Designing an antibody Fv against a short chain dehydrogenase

The surface this antibody covers is a short strand flanked by helices, with acidic side chains set among aromatic and aliphatic ones. It belongs to a short chain dehydrogenase from Gammaproteobacteria, and the sequence may be just one domain of it.

The target: MSVLITGSTDGIGLATAKQLVGQGVDVALHGRNPDKLDAALADVKGVSKGSTVTAFAADLSDLEQVASLAETVLYWTAAAPRGF

The starting Fv: VH: DVQLQESGPSLVKPSQTLSLTCSVTGDSITSGSWSWIRKFPGNRLEYMGYVSYTGLPVYNPSLKSRISITRDTSKNQYYLDLNSVTTEDTATYYCANYMSEYWGQGTLVTVSA VL: DIVLTQSPATLSVTPGNSVSLSCRASQSVFEHLHWYQQKSHESPRLLIKAASTRASGIPSRFSGSGSGTDFTLSINSVETEDFGMYFCQQLSLWPFTFGGGTKLEIK

A model of the two together, with the target as the first chain:
């Protein structure tokens, strides 16, 4: 089960992501700033107990990026090694 | 064993609309999202846009005012309309799935007077 | 838009030798990068997905590595069937973009 957390580079979003991966939930992080998002990704991976953590940069004020974000997340987080 | 096949005219006059069809076999188009990608002379590739599994189109901003991507689920086909073409739209046009893992054979469209 | 810069533009190699092809992104695309091979008059063929995972049916002499902004496609012991164009594509941030390609040719 994968959960996308928007605005998860710091604050409550980051804390939520860490809690979920500690419970074995797969998590997708999101933020506007790719550098902050890279740092958050490393932080959340550091507390993961084998759950998958990935990240997607998107500007939520950009309608095309919003439309693409959910579908991109589904493709990258839904794949099984043999699922296609 | 999804297969994609482009069809449409190979020659289009400037200012006209370029219209292409992609026929999908081996899966329902409502089970995925489907894209158009073109390759210009000189090996430059451009992801033009896609139609989502929900039917919502998403376009590359570079083409936004000229492009339309639609689908017909009863025919298991989706379409590209590119308006007001110029010679700079001469390219090989490919249909592909959303993440570009499966590609059609490609169709060369030349825009010429 | 994210710009992907591939280098070198052309790589001449004797079959049996190994090569590395570079793809660099203007901002992090994480692991969301595919590699393709395209031979003359053919459609692109997916080689590597997610930076490092070989697609089904791709020989083990192809491998991918990297994350973030710097990515490498490696071909160990190039065979004559490997000559052609190689492209990277980022699928992280809309609109998705391709690199300009590397031509692999026989020396």
């Amino acid at each position: 089960m994968s959960v996308l957390i928007t605005g998860s580079t710091d604050g409550i979003g980051l804390a939520t992501a860490k809690q979920l991966v500690g419970q074995g939930v797969d998590v997708a992080l999101h933020g506007r700033n790719p550098d902050k998002l890279d740092a958050a990704l490393a932080d959340v991976k550091g507390v993961s107990k084998g759950s998958t953590v990935t990240a997607f940069a998107a500007d939520l004020s950009d309608l095309e990026q919003v439309a693409s974000l959910a579908e991109t997340v589904l493709y990258w987080t839904a794949a099984a090694p043999r699922g296609f | 064993d999804v297969q994609l096949q482009e069809s449409g005219p190979s020659l289009v006059k400037p200012s006209q609309t370029l219209s292409l069809t992609c026929s999908v076999t081996g899966d329902s188009i409502t089970s995925g999202s489907w894209s158009w990608i073109r390759k210009f002379p000189g090996n430059r590739l451009e992801y033009m846009g896609y139609v989502s599994y929900t039917g919502l189109p998403v376009y590359n901003p570079s083409l936004k005012s000229r492009i339309s991507i639609t689908r017909d689920t009863s025919k298991n086909q989706y379409y590209l309309d590119l308006n007001s073409v110029t010679t700079e739209d001469t390219a090989t046009y490919y249909c592909a799935n959303y993440m570009s893992e499966y590609w059609g054979q490609g169709t060369l469209v030349t825009v010429s007077a | 838009d994210i710009v992907l810069t591939q280098s070198p533009a052309t790589l001449s190699v004797t079959p049996g030798n190994s090569v590395s092809l570079s793809c660099r992104a203007s901002q992090s695309v994480f692991e969301h990068l595919h590699w393709y091979q395209q031979k003359s008059h053919e459609s692109p063929r997916l080689l590597i997905k997610a930076a490092s995972t070989r697609a089904s049916g791709i020989p083990s002499r192809f491998s991918g590595s990297g994350s973030g902004t710097d990515f490498t496609l490696s071909i160990n012991s190039v065979e004559t069937e490997d000559f052609g164009m190689y492209f990277c594509q980022q699928l992280s941030l809309w609109p998705f973009t391709f690199g300009g390609g590397t031509k692999l040719e026989i020396k």

Every structure and every change in binding here is computed, and none is measured. Numbering runs sequentially along each chain. Antibody residues are marked heavy or light, and all others are the target's. Each variant is built on, and compared with, the best design so far, which we call the baseline.

1. Heavy Tyr102, in CDR-H3, has no steady contact with the target. Would the Y102L variant bind better or worse than the baseline? Neither: the prediction is about the same. Leucine finds no steady partner either, which probably explains the indifference, and we keep the starting design.

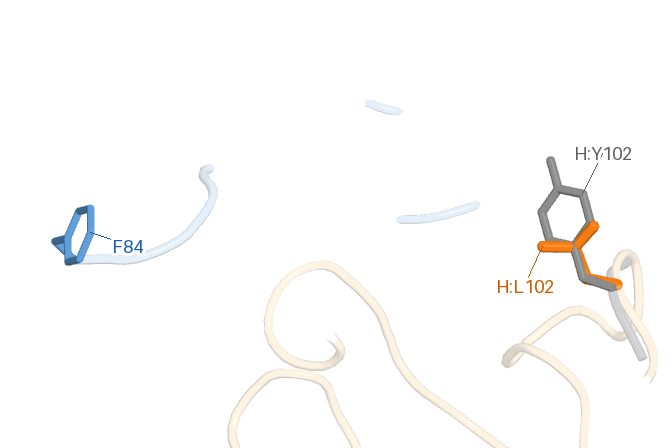
Heavy Y102L near target Phe84, with the old side chain gray, the new one orange and the target's residues blue. Throughout, dashed lines are the polar contacts of just the one model drawn; only those that persist from model to model count as bonds in the text.

2. Heavy Tyr98 lies against Glu71, Thr72 and Tyr75 and hydrogen-bonds to Thr72, while light Phe30 rests on Leu37, Asp38 and Ala55. If you tried heavy Y98F with light F30W, what would you anticipate? The prediction is an improvement, and both swaps enter the baseline. Heavy Phe98 gives up the hydrogen bonds and packs on Glu71, Thr72 and Phe84. Light Trp30 keeps the old contacts, reaches Phe56 and Ala57, and hydrogen-bonds to Asp38. This variant alone cannot divide the credit.

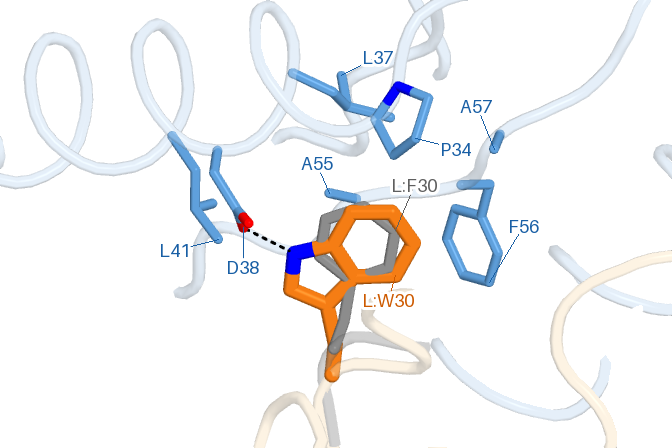
Light F30W among target Leu37, Asp38, Ala55, Phe56 and Ala57.

3. Light Trp30 now spans from Leu37 and Asp38 to the strand at Ala55 through Ala57. True or false: reverting it with W30F weakens binding? True, in the model. Phenylalanine picks up Leu41 but loses Phe56, Ala57 and its bond to Asp38. Since heavy Phe98 stays in place, this isolates a benefit of tryptophan, probably its broader ring and its NH donor.

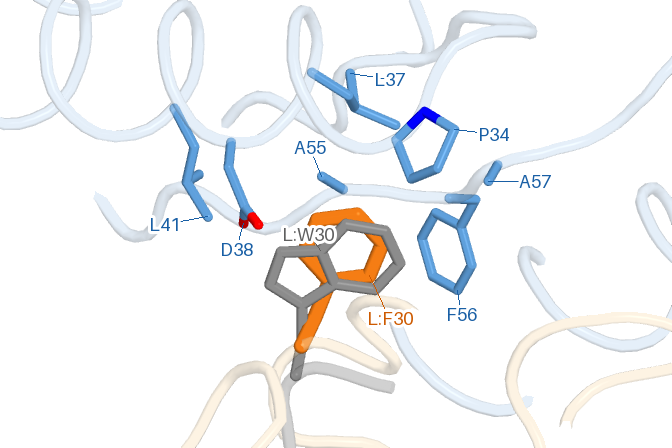
Light W30F beside target Leu37, Asp38, Leu41 and Ala55.

4. Heavy Ser33, in CDR-H1, hydrogen-bonds to Glu71 and touches Phe84. Is S33Y likely to be harmful? Yes, predicted binding falls. Tyrosine lies against both residues without the hydrogen bond, and heavy Ser52 and Tyr53 also lose hold of Glu71. A large ring seems to crowd the groups gathered around that carboxylate.

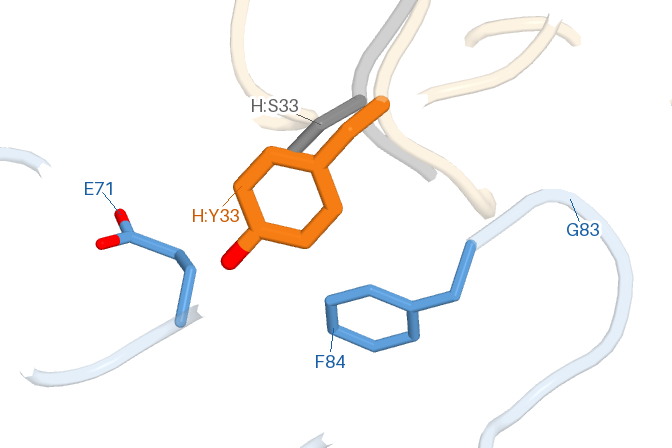
Heavy S33Y with target Glu71, Gly83 and Phe84.

5. Heavy Thr30, also in CDR-H1, makes no lasting contact with the target. Should T30I be avoided? Not necessarily; it is predicted to be neutral, and the baseline stands. Isoleucine also stays clear of the target, so its extra hydrophobic surface presumably has nothing to cover. Heavy Tyr53 slips off Phe84 at no evident cost.

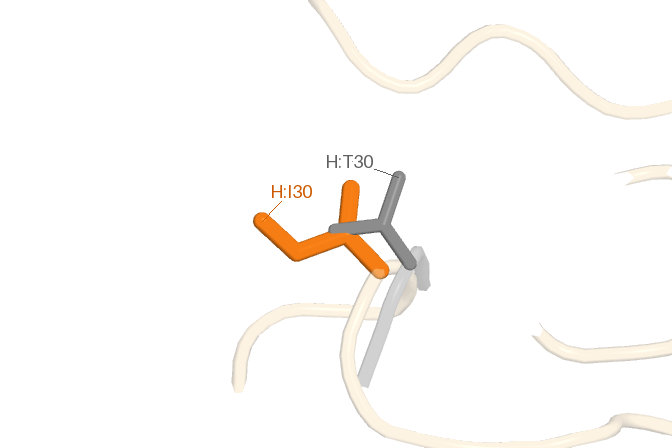
Heavy T30I, with no target residue close enough to be drawn.

6. Heavy Tyr59 only grazes Glu64, and light Ser92 only grazes Ala57 and Thr72. Where does a variant with heavy Y59Q and light S92L land relative to the baseline? Far below it, by prediction. No reliable pose emerges, so we have no new contacts to read. Leucine may be too large for the serine's place, or the tyrosine may support its loop, but we cannot separate the two.

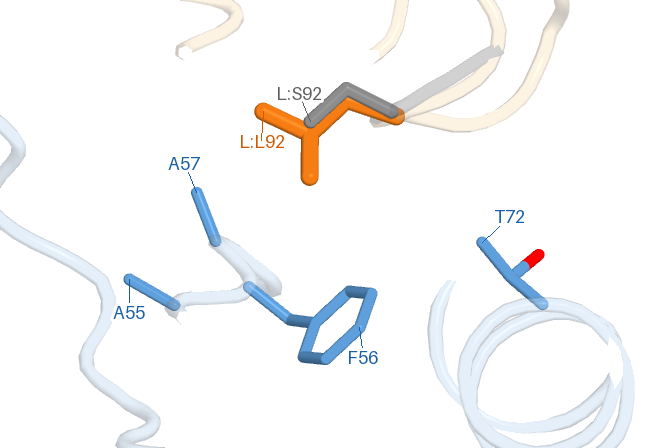
Light S92L near target Ala55, Phe56, Ala57 and Thr72.

7. Heavy Met99, in CDR-H3, nestles against Thr72 and Tyr75. Would M99F bind better or worse? Worse, the calculation says. Phenylalanine keeps both partners and adds Trp76, but neighboring heavy Phe98 comes off Thr72. A rigid ring may displace the loop where flexible methionine fits, so an added contact need not be a gain.

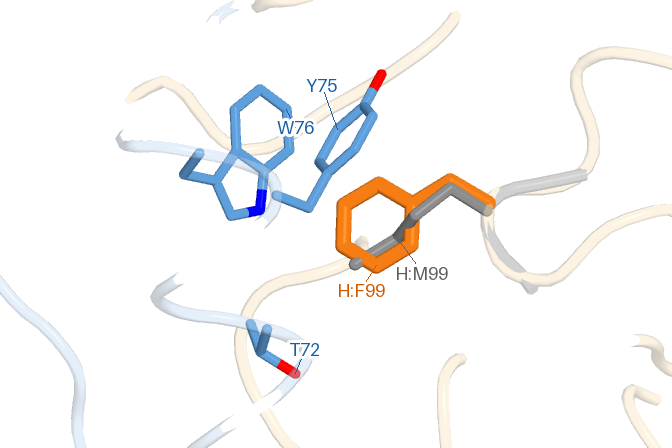
Heavy M99F against target Thr72, Tyr75 and Trp76.

8. Heavy Tyr50 rests on Ser68 and hydrogen-bonds to Glu71, while light Trp30 covers the patch around Leu37, Asp38 and Ala55. What would you expect from heavy Y50N with light W30N? A decline is predicted. Heavy Asn50 scarcely reaches Glu71, and light Asn30 holds only Ala55, with a hydrogen bond to its backbone. Losing aromatic surface is the likely cost, though each swap's share is unknown.

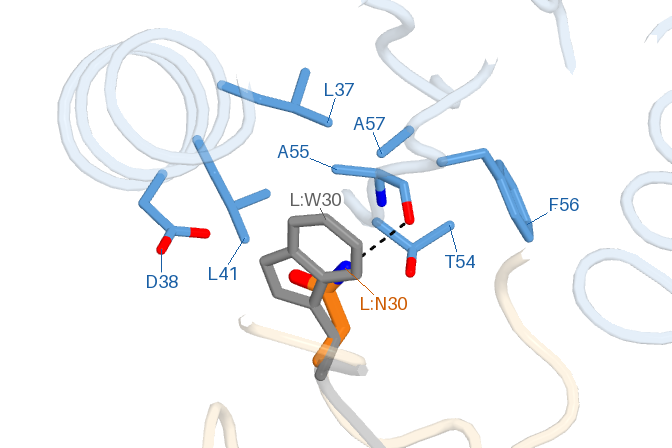
Light W30N near target Leu37, Asp38 and the strand from Thr54 to Ala57.

9. Light Leu33 brushes Trp76, and light Ser92 brushes Ala57 and Thr72. True or false: L33V with S92R makes a weaker binder? True, and the predicted drop is large, with no trustworthy pose to inspect. As in variant 6, light Ser92 has been replaced by something bulkier. That suggests it has little room, but both times another swap came along.

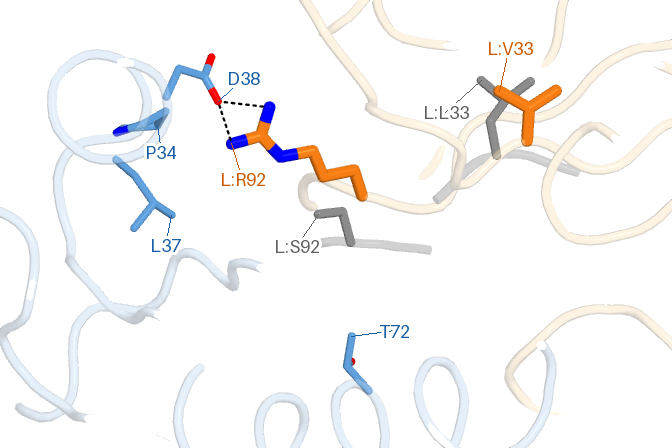
Light S92R and L33V, with target Pro34, Leu37, Asp38 and Thr72.

10. Light Leu91, in CDR-L3, packs against Trp76 and hydrogen-bonds to it through its own backbone. Is L91G likely to do harm? Yes, the modelled binding weakens. Glycine loses Trp76 and hardly meets Thr72, and new hydrogen bonds from light Glu31 and His32 to Thr54 do not compensate. Removing the side chain probably leaves a gap and loosens the loop.

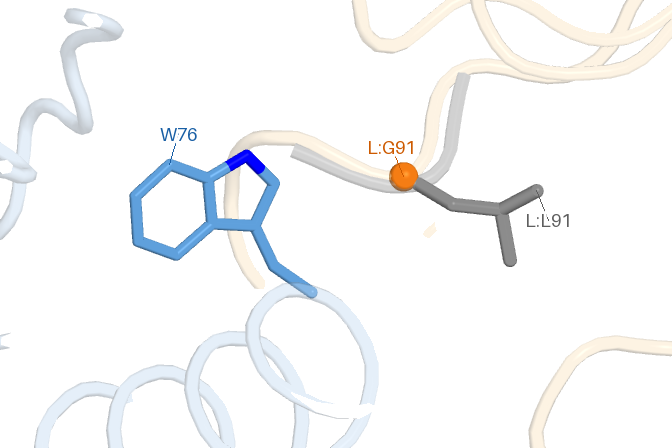
Light L91G beside target Trp76.

11. Heavy Ser52, in CDR-H2, hydrogen-bonds to Glu71. Should the conservative swap S52T be avoided? Yes, predicted binding drops. Threonine still has a hydroxyl, yet it only presses against Glu71 without bonding. Its extra methyl group may turn the hydroxyl away from the carboxylate.

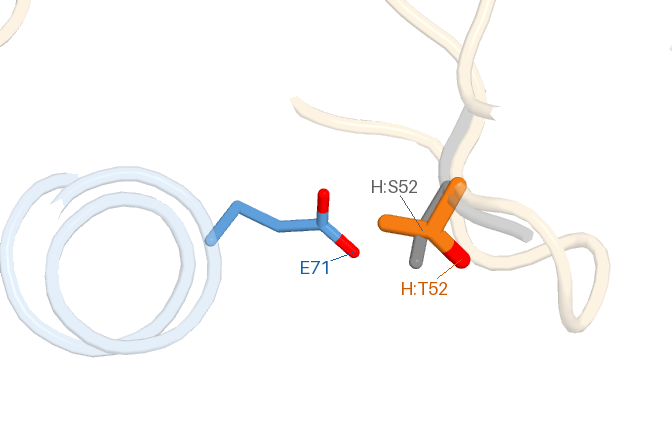
Heavy S52T next to target Glu71.

12. Stay with heavy Ser52 and its hydrogen bond to Glu71. Where does S52R land relative to the baseline? Below it, in the prediction. Arginine does form a salt bridge with Glu71, but heavy Ser33 loses its own bond there. Taken with the threonine result, this suggests that a small, well-placed donor matters more here than a complementary charge.

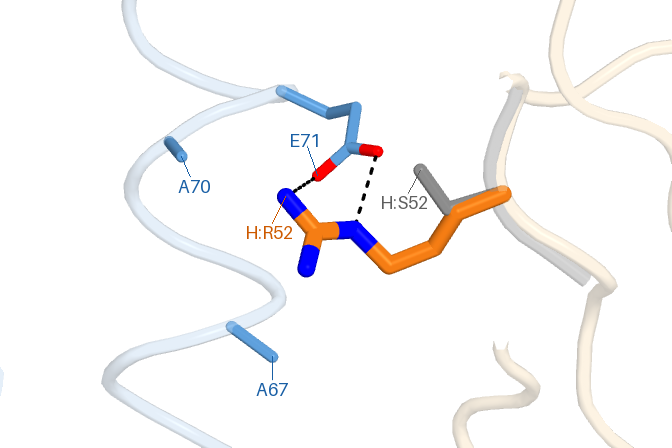
Heavy S52R with target Ala67, Ala70 and Glu71.

13. Light Ser28, in CDR-L1, makes only glancing contact with Asp38. Would S28N bind better or worse? Neither; computed binding is about level, so serine stays. Asparagine gains a hydrogen bond to Asp38, but at the rim of an interface such a bond may do little more than replace one with water.

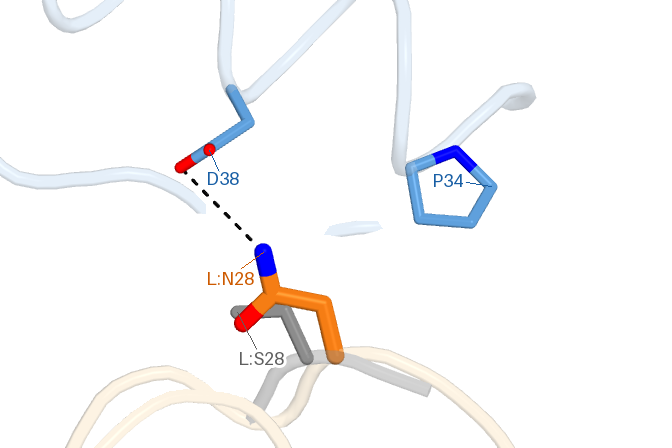
Light S28N near target Pro34 and Asp38.

14. Return to light Leu91, with its packing and backbone bond to Trp76. What would you anticipate from L91Y? An improvement is predicted, and this becomes the baseline. Tyrosine settles on Thr72 and Tyr75, light His32, His34 and Ala50 leave Trp76, and light Glu31 and His32 bond to Thr54. Glycine brought those Thr54 bonds too, so the likelier source of the gain is the ring filling space against the helix.

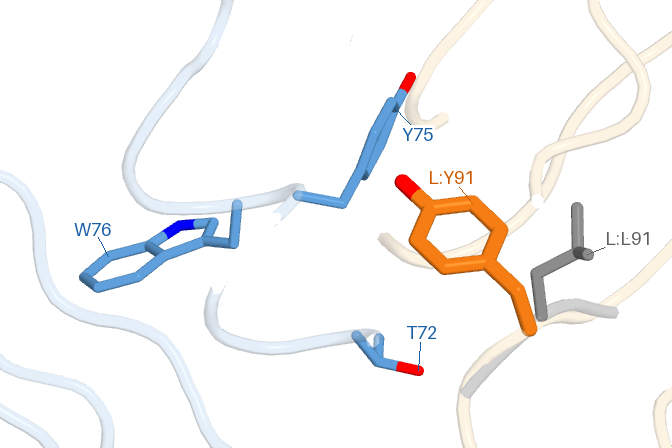
Light L91Y with target Thr72, Tyr75 and Trp76.

15. Heavy Glu101 hydrogen-bonds to Tyr75. Light His32 lies on Thr54 and Phe56, bonding to Thr54 and the backbone of Ala55. True or false: heavy E101D with light H32D weakens binding? True, and by a wide predicted margin, though without a dependable pose. The shorter heavy Asp101 might fall short of Tyr75, and light Asp32 would put a charge against the strand, but neither explanation is isolated.

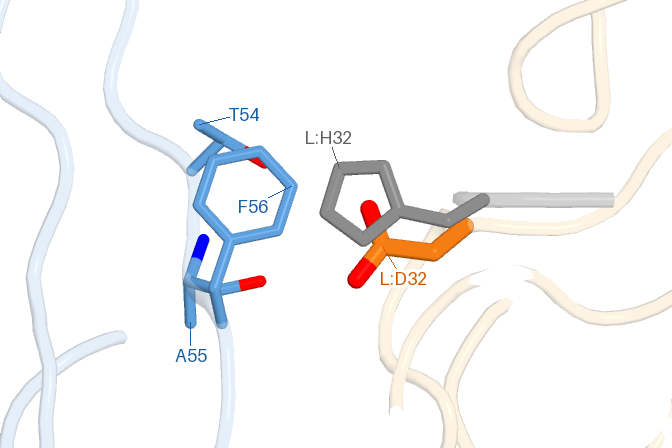
Light H32D facing target Thr54, Ala55 and Phe56.

16. Take light His32 alone, with its hydrogen bonds to Thr54 and Ala55 and its packing on Thr54 and Phe56. Is H32M likely to be harmful? Yes, severely so in the model. Methionine keeps only Phe56, while light Glu31 loses Thr54 and light Trp30 loses Phe56. Histidine's polar ring appears to fasten CDR-L1 to the strand in a way that hydrophobic contact cannot.

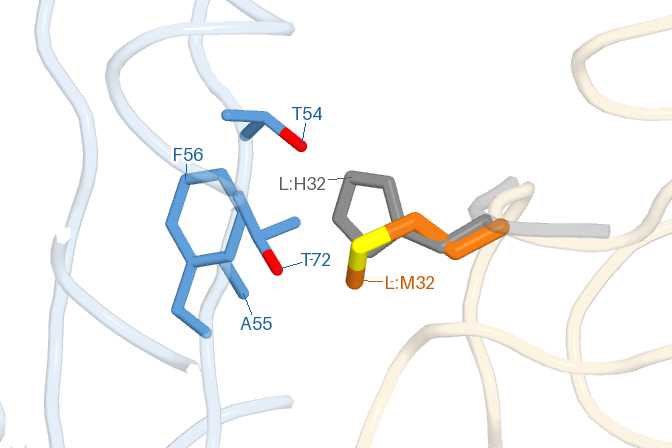
Light H32M with target Thr54, Ala55, Phe56 and Thr72.

17. Heavy Met99 still sits on Thr72 and Tyr75. Should M99Y be avoided? Yes, predicted binding drops steeply. Tyrosine keeps Tyr75 and bonds to the backbone of Glu71, but both it and heavy Phe98 lose Thr72. Both rings tried here dislodge heavy Phe98 from that residue, which points to a space better suited to a slender side chain.

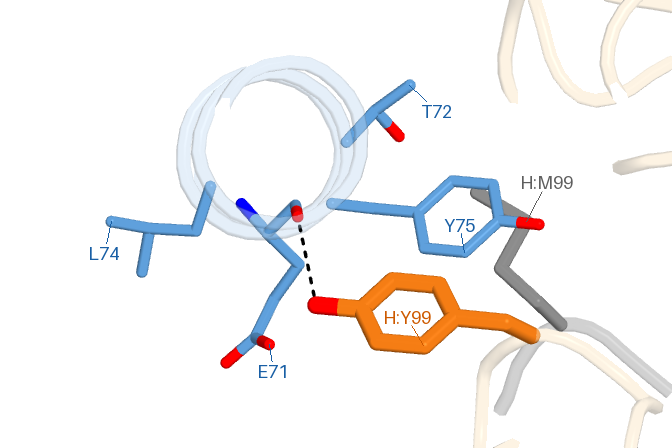
Heavy M99Y among target Glu71, Thr72, Leu74 and Tyr75.

18. Light Ser28 still just skims Asp38. Where does S28L land relative to the baseline? Above it, by prediction, and the swap is kept. Leucine packs on Pro34 and Asp38, while light Trp30 trades Phe56 for Leu41. Since asparagine's hydrogen bond made little difference, covering the nonpolar ring of Pro34 is the plausible advantage.

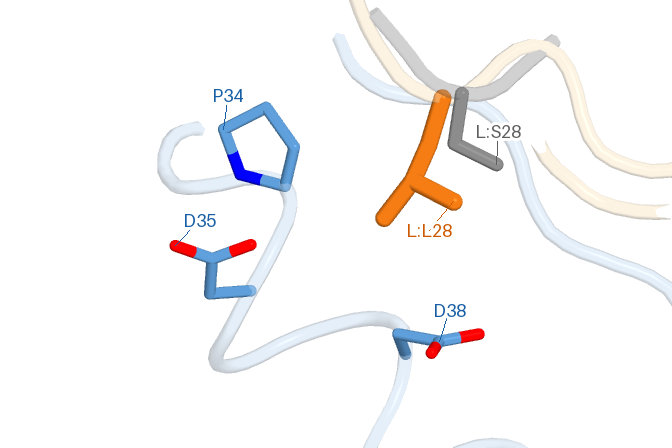
Light S28L beside target Pro34, Asp35 and Asp38.

The best design is therefore variant 18, carrying heavy Y98F and light S28L, F30W and L91Y. It is predicted to bind far better than the starting Fv, and its interface is modelled with confidence.

Its sequence: VH: DVQLQESGPSLVKPSQTLSLTCSVTGDSITSGSWSWIRKFPGNRLEYMGYVSYTGLPVYNPSLKSRISITRDTSKNQYYLDLNSVTTEDTATYYCANFMSEYWGQGTLVTVSA VL: DIVLTQSPATLSVTPGNSVSLSCRASQLVWEHLHWYQQKSHESPRLLIKAASTRASGIPSRFSGSGSGTDFTLSINSVETEDFGMYFCQQYSLWPFTFGGGTKLEIK

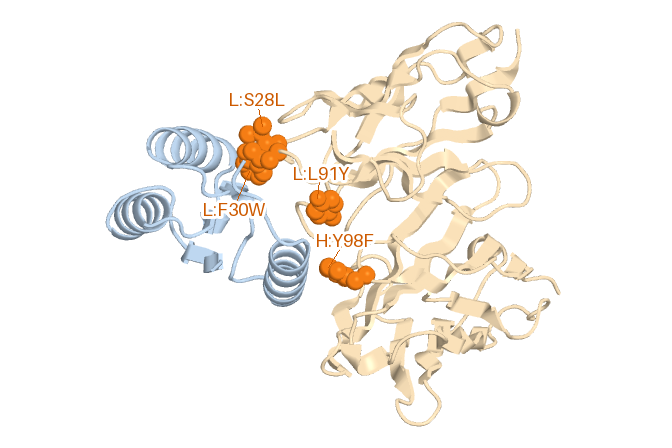
The whole final complex, with the target pale blue, the binder pale orange and the side chains that differ from the start as orange spheres.

So what does this target want? Around Pro34, Leu37, Asp38 and the strand beside them, the predictions favor broad nonpolar cover with well-placed hydrogen bonds: leucine at light 28, tryptophan at light 30, and histidine at light 32 to engage Thr54 and the Ala55 backbone. Against Thr72 and Tyr75, they favor tyrosine at light 91 and flexible methionine at heavy 99. Heavy Phe98 packs alongside, though its own benefit is untested.

Around Glu71 they favor small serines at heavy 33 and 52, although only heavy Ser33 shows that hydrogen bond in the final model, with heavy Tyr50 and Tyr53 packing nearby. Heavy Val58 and Lys64 meet Glu64, the lysine through a salt bridge, and light Leu93 and Trp94 cover the stretch from Glu64 to Ser68. None of these is varied here, so their preferences remain open.

The predictions argue against added bulk beside Glu71, rings at heavy 99, smaller residues at light 30, glycine at light 91 and loss of the polar ring at light 32. More tentatively, they warn against enlarging light Ser92. Throughout, they favor a new contact only when it is worth more than the ones it displaces.